Interviewer: The target is an ATP-binding cassette domain-containing protein from Actinomycetes.

Target sequence: RTASAVSRTSVRVAGRLEQPMGAALVPGGRVLVTGPNGAGKSTLLRVLAGDLAPTSGSVTVGKDVRVRLVAQETPAWDEERTAAAVFEEHVRRVGADEAGVDDLGRPLPAPTLPSLGLLTAEAADTPVGRLSQGQQARLHLAMVLIERPHVLLLDEPTNHLSPALVDEMTEALQVTEQAVVVVTHDRQMLADLADWPRVELRTDAAAV

Starting minibinder: QKKIRTIGLKMYDKNGEKEEVEFEFDPSKYDSPEELLEGLIKFLEELLEKVKNPNLRMFIQILIALVSQLLEQRRKQQ

This is the structural model for those sequences.
Amino acid sequence: RTASAVSRTSVRVAGRLEQPMGAALVPGGRVLVTGPNGAGKSTLLRVLAGDLAPTSGSVTVGKDVRVRLVAQETPAWDEERTAAAVFEEHVRRVGADEAGVDDLGRPLPAPTLPSLGLLTAEAADTPVGRLSQGQQARLHLAMVLIERPHVLLLDEPTNHLSPALVDEMTEALQVTEQAVVVVTHDRQMLADLADWPRVELRTDAAAV
Amino acid sequence: QKKIRTIGLKMYDKNGEKEEVEFEFDPSKYDSPEELLEGLIKFLEELLEKVKNPNLRMFIQILIALVSQLLEQRRKQQ
């Protein structure tokens, strides 16, 4: 009989990205999830669990695989501060500025916003209020990533975005190291991510 | 949610369609939200045993963890 939770002890070193050992992790894994028509209501959990489903938060699978469920909301930032300043404050707040060594032996200085590959150094020096919506979405993703989740679960990450902003979000997701699950009905994102493994959810509410 | 519902998942890898699984999940069989969530966990565990693609297994395990956390939260609110 298969147990519902699988876990392994991971090695944890202060300031280092943990190497997860849980069965839930596929390094760099990608899954694209689509739902039934009307999916504007559209987390897969909402389809399965109805109004009981959460829209944001985090969960640990087994003992050590951290998953961040990210809704589309953007935090309210002080628009006059630069993206780098907002990011650096967040790094300090979550304790991600501690030194260590990654699996490749590279020194682990405090992460900087450009080092994540989501924003250029020029954009990082720009006040948040002057960033485009796509750049703000990338800043939000950067802030989530420094919390060091192993998996991002993004629910309709491009809802209400223009096609150009969908392109920017799609590019950002392709460069992240984390495993990524995207739930969406956005046709452009589905086309842009057509080579991801895909789950199509169907329901038949009136079967008999 | 009072009618029998068929829940189907069609799952593809990078190279094309690979797996399709259908289950019956009848929420009217459950007398409470907690029992519904427990039933959903069992359903997802059965699905996990049938799915081979590692990315899709990752997704299903995440769903199980999320539903389990939700169930624990509801039990504490009693």

Every structure and binding outcome here is computed rather than measured.

The first step makes I7W and L44K in the binder. I7 rests against target L48, while the binder's L44 has no steady partner. What happens?

Designer: Predicted binding is much weaker, with no reliable placement on the target. Tryptophan may be too bulky, or lysine may disturb the binder's fold.

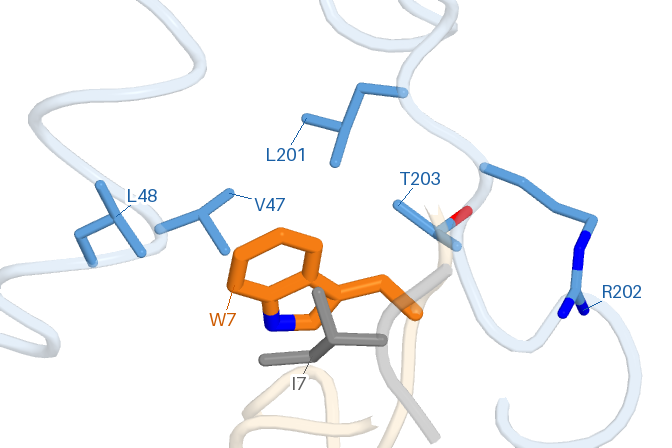
I7W near target L48 and L201, with the old side chain gray, the new one orange and target residues blue. Here and below, any dashes link polar atoms that lie close in one sampled model; the text counts only contacts that most of the models share.

Interviewer: What about D13W with F59I? D13 grazes target P197, and F59, in the second helix, meets target V33, L44 and V181.

Designer: Predicted binding weakens sharply, and the pose becomes uncertain. Isoleucine may underfill that hydrophobic patch, though D13W could also contribute.

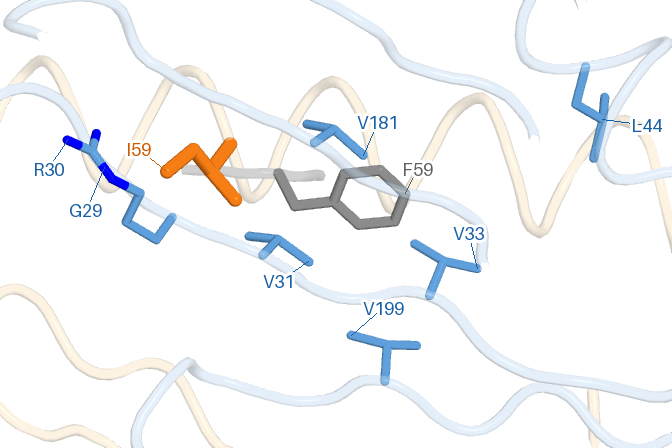
F59I near target V33, L44 and V181.

Interviewer: Next come L37I and Q69H. L37 touches target L52; Q69 touches target V59 and hydrogen-bonds to the S58 backbone.

Designer: Predicted binding is weaker. The binder shifts, I37 loses contact, and H69 reaches target L52. Binder I7 and L40 leave target L48, so lost hydrophobic packing may be responsible.

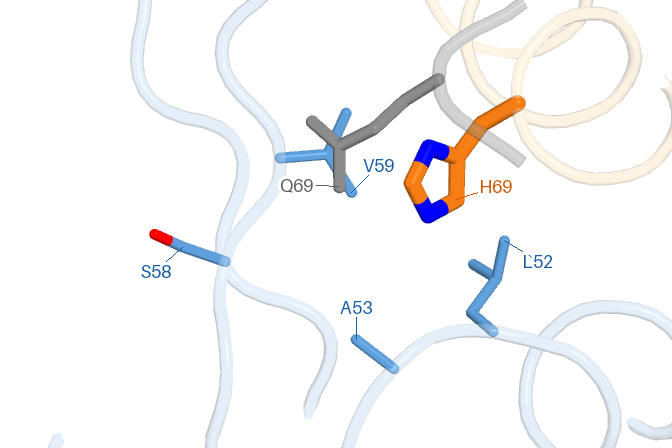
Q69H beside target L52, S58 and V59.

Interviewer: And I7Q with G8S? I7 contacts target L48, and G8 pairs backbones with target R202.

Designer: The prediction is far weaker binding, without a dependable pose. Polar glutamine may suit the leucine poorly, or serine may crowd the paired strands.

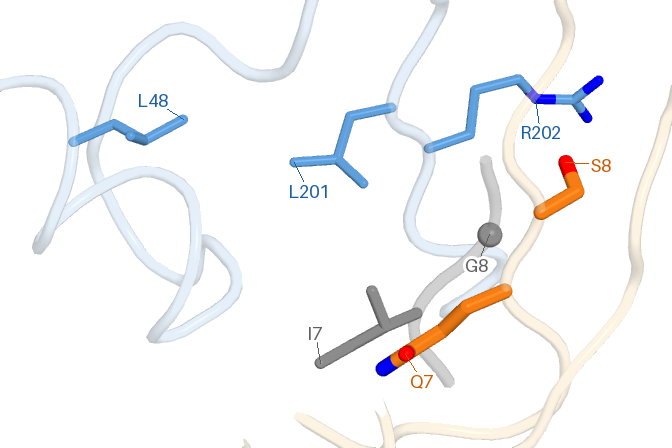
I7Q and G8S near target L48, L201 and R202.

Interviewer: How do G39D and V67A fare? G39, in the first helix, has no steady target contact, and binder V67 skims target L45.

Designer: Predicted binding is stronger, making this the current lead. D39 stays off the target, and A67 grazes target L48. Binder K10, P54 and N55 gain contacts with target E200, V26 and G29, while some others disappear. Alanine may let the helix settle differently, but neither mutation is isolated.

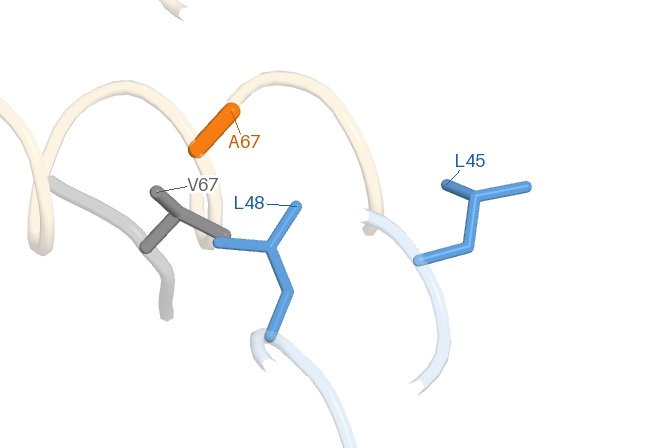
V67A beside target L45 and L48.

Interviewer: On that lead come L36K and L40F. L36 lacks a steady partner, and L40 lies against target L48.

Designer: They weaken predicted binding. K36 makes no lasting contact, F40 meets target L44, and the recent K10 and P54 contacts vanish. The larger ring may alter how the binder sits.

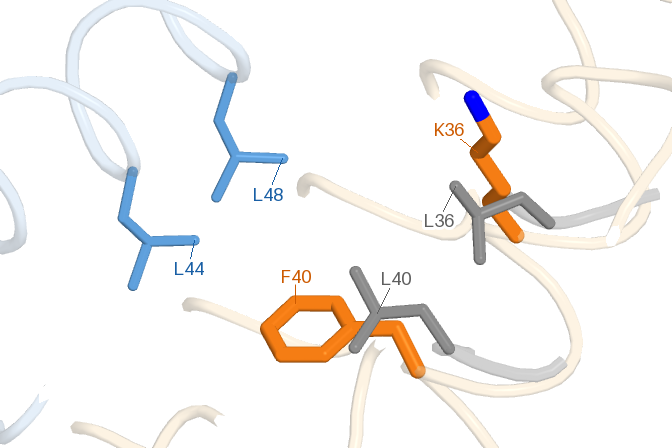
L40F and L36K with target L44 and L48.

Interviewer: What of I7F and Y12D? I7 now brushes target R202. Y12 pairs backbones with target R198 and leans on R198 and E200.

Designer: Binding is predicted to be weaker. F7 reaches target L44, while D12 keeps only the backbone bond. Aspartate lacks tyrosine's broad surface and may repel E200. Binder E22 also loses its salt bridge to target R202.

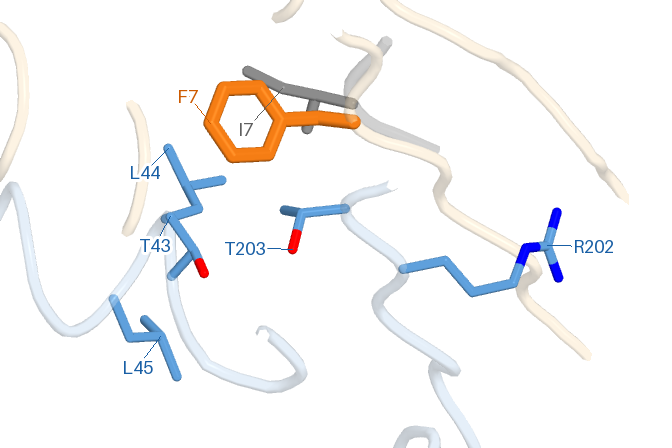
I7F near target L44 and R202.

Interviewer: Then L9K and Q61M, where L9 sits against target L201 and Q61 against target A24?

Designer: Predicted binding falls steeply, and no trustworthy pose emerges. A charge placed against hydrophobic L201 is a plausible cause, although methionine's part is unresolved.

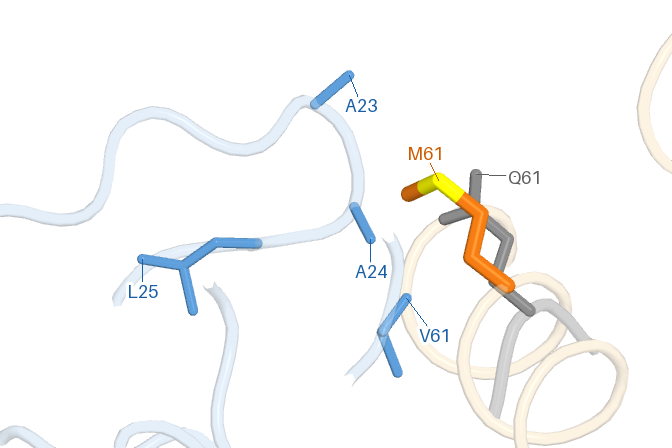
Q61M, overlaid on the earlier pose, near target A23 and A24.

Interviewer: The next step combines K3I and N55H. K3 has no steady partner. N55 touches target G29, R30 and P197, and hydrogen-bonds to the R30 backbone.

Designer: This pair strengthens predicted binding and joins the current lead. I3 pairs backbones with target A206 and contacts V208, while H55 retains the hydrogen bond and the G29 and P197 contacts. Binder D13 and N53 also settle against P197. Isoleucine favors strands and may extend the pairing, though histidine could share the credit.

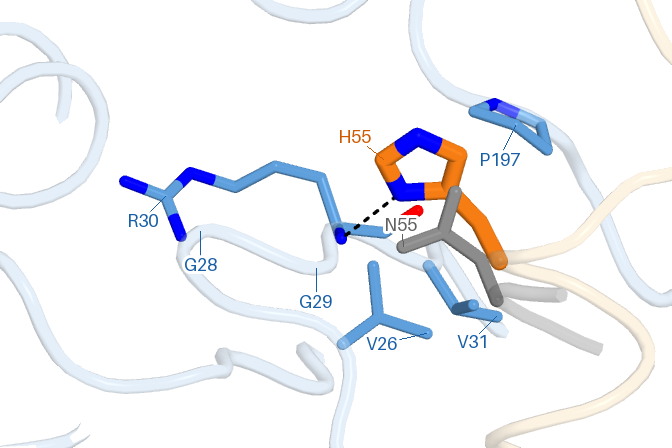
N55H among target G29, R30 and P197.

Interviewer: What about Y12I and K14R? Y12 keeps its earlier contacts and now hydrogen-bonds to target E200. K14, in a loop, touches target D195.

Designer: Much weaker binding is predicted. I12 retains just the backbone bond, and R14 only brushes target D195 and P197. As with aspartate, losing tyrosine's ring and hydroxyl probably matters.

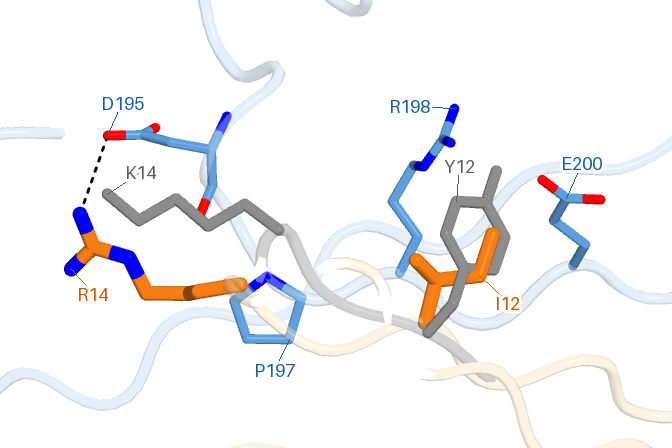
Y12I and K14R near target D195, R198 and E200.

Interviewer: And T6K with I62S? T6 pairs backbones with target D204, and I62 contacts target V151.

Designer: Predicted binding is far weaker, leaving the placement unclear. Small, polar serine may leave V151 poorly covered, and lysine may support the strand less well than threonine.

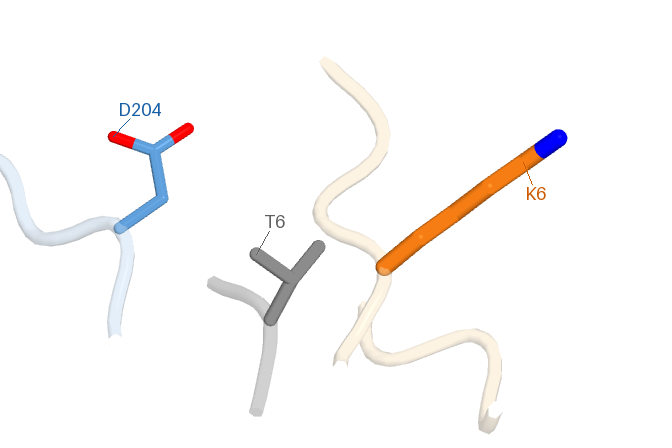
T6K, overlaid on the earlier pose, beside target D204.

Interviewer: Next are P54G and L63Q. P54 lightly touches target V26, and L63 skims target L45 and L48.

Designer: There is a large drop in predicted binding, with no reliable pose. Such light contacts hardly explain it. Glycine might loosen the helix's start, or glutamine might disrupt hydrophobic packing.

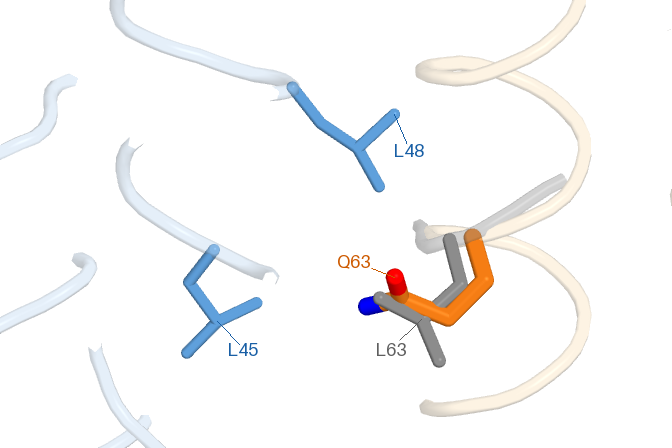
L63Q, overlaid on the earlier pose, near target L45 and L48.

Interviewer: How about L56Y and F59L? L56 meets target P197, and F59 nestles among target V31, V33, V181 and V199.

Designer: Predicted binding is much weaker, and the binder cannot be placed with confidence. Leucine, like isoleucine, may fail to replace the ring among those valines, but tyrosine could also crowd its site.

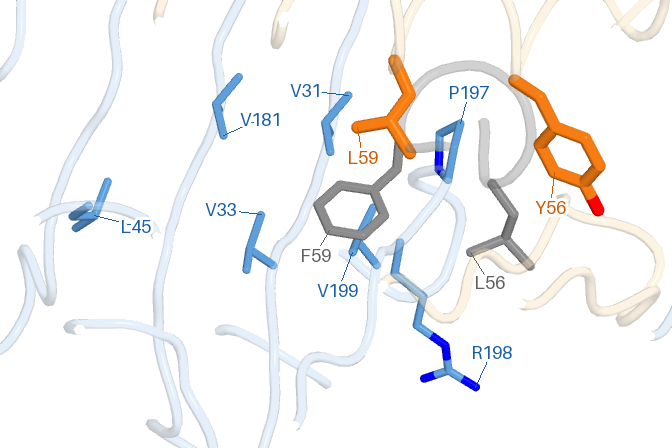
F59L and L56Y near target V31, V33, V181, P197 and V199.

Interviewer: Now Q69H comes with L70E. Both original residues touch target L52, and L70 also touches target D51.

Designer: Predicted binding is about unchanged, so the current lead stays. H69 contacts target V59, and E70 meets target G50, close to the like charge of D51. Binder L63 gains target L48 while L66 loses L52, so gains and losses may cancel.

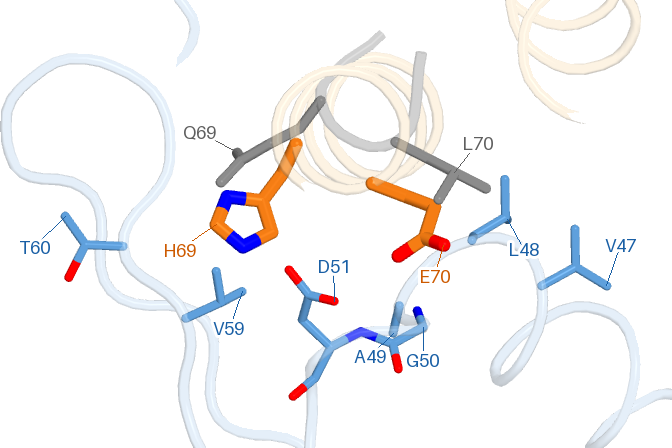
Q69H and L70E near target G50, D51 and V59.

Interviewer: What do I3V and I4H do? I3 bonds to the backbone of target A206 and touches V208; I4 grazes target T203 through A205.

Designer: They greatly weaken predicted binding. H4 takes over the A206 and V208 contacts, and V3 moves to A205, suggesting that the strand slips into a less favorable alignment. Binder D13 and N53 also lose their packing with target P197.

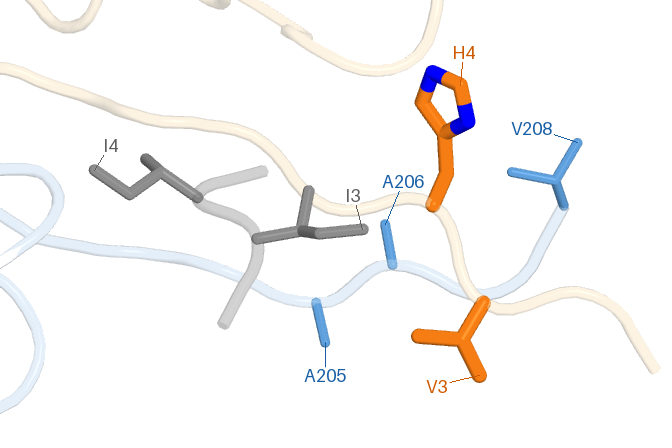
I4H and I3V near target A205, A206 and V208, with the old binder overlaid on the new pose.

Interviewer: And L56I with L70H? L56 rests on target P197, and L70 on target D51 and L52.

Designer: Predicted binding comes out weaker. I56 adds target V199, while H70 hydrogen-bonds to the backbone of target V47 and touches L48 through G50. However, binder D13, I62 and L66 lose target P197, V151 and L52, which may outweigh the additions.

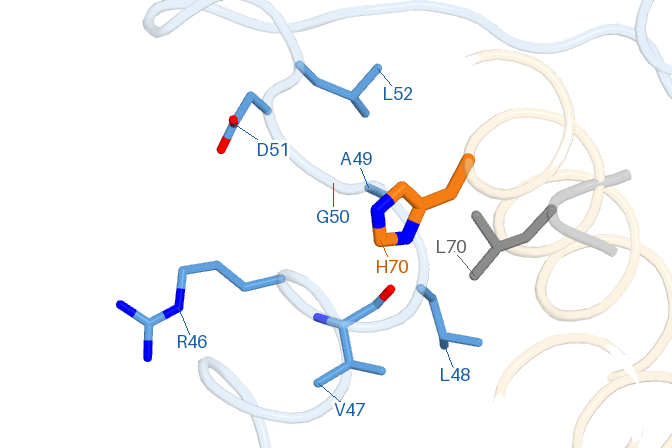
L70H beside target V47, L48, A49 and G50.

Interviewer: Which design is best overall?

Designer: The one carrying G39D, V67A, K3I and N55H. Its predicted binding is far stronger than the starting design's, with moderate confidence in the modeled interface.

Final sequence: QKIIRTIGLKMYDKNGEKEEVEFEFDPSKYDSPEELLEDLIKFLEELLEKVKNPHLRMFIQILIALASQLLEQRRKQQ

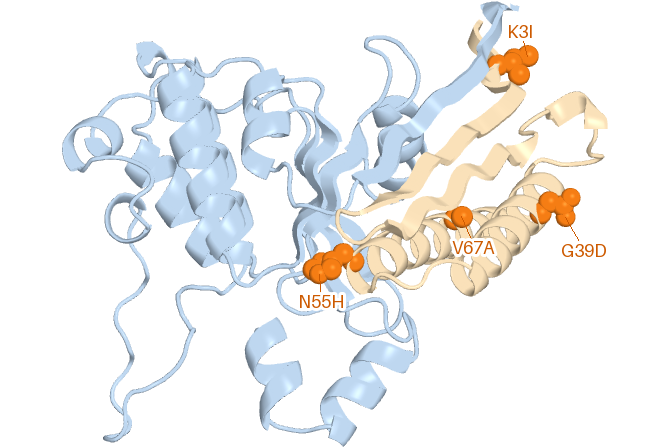
The final complex, with the target pale blue, the binder pale orange and mutated side chains as orange spheres.

Interviewer: What does this target want from a binder?

Designer: The predictions favor a first strand that pairs backbones along target R198 to V208. On the binder, that goes with isoleucine at 3, hydrophobic side chains at 9 and 11, and tyrosine at 12 across target R198 and E200.

They also favor a second helix with a hydrophobic face: F59 among the target's valines, I62 against target V151, and L66 against target L48 and L52. Binder H55 bonds to the target backbone, and a small residue suits 67. Positions 69 and 70 tolerate histidine and glutamate together, without benefit.

Because the mutations come in pairs, individual preferences remain inferences. Still, the predictions argue against polar replacements at binder positions 7, 9, 62 and 63, bulky rings at 7 and 40, removing the rings at 12 and 59, and shifting the strand's alignment.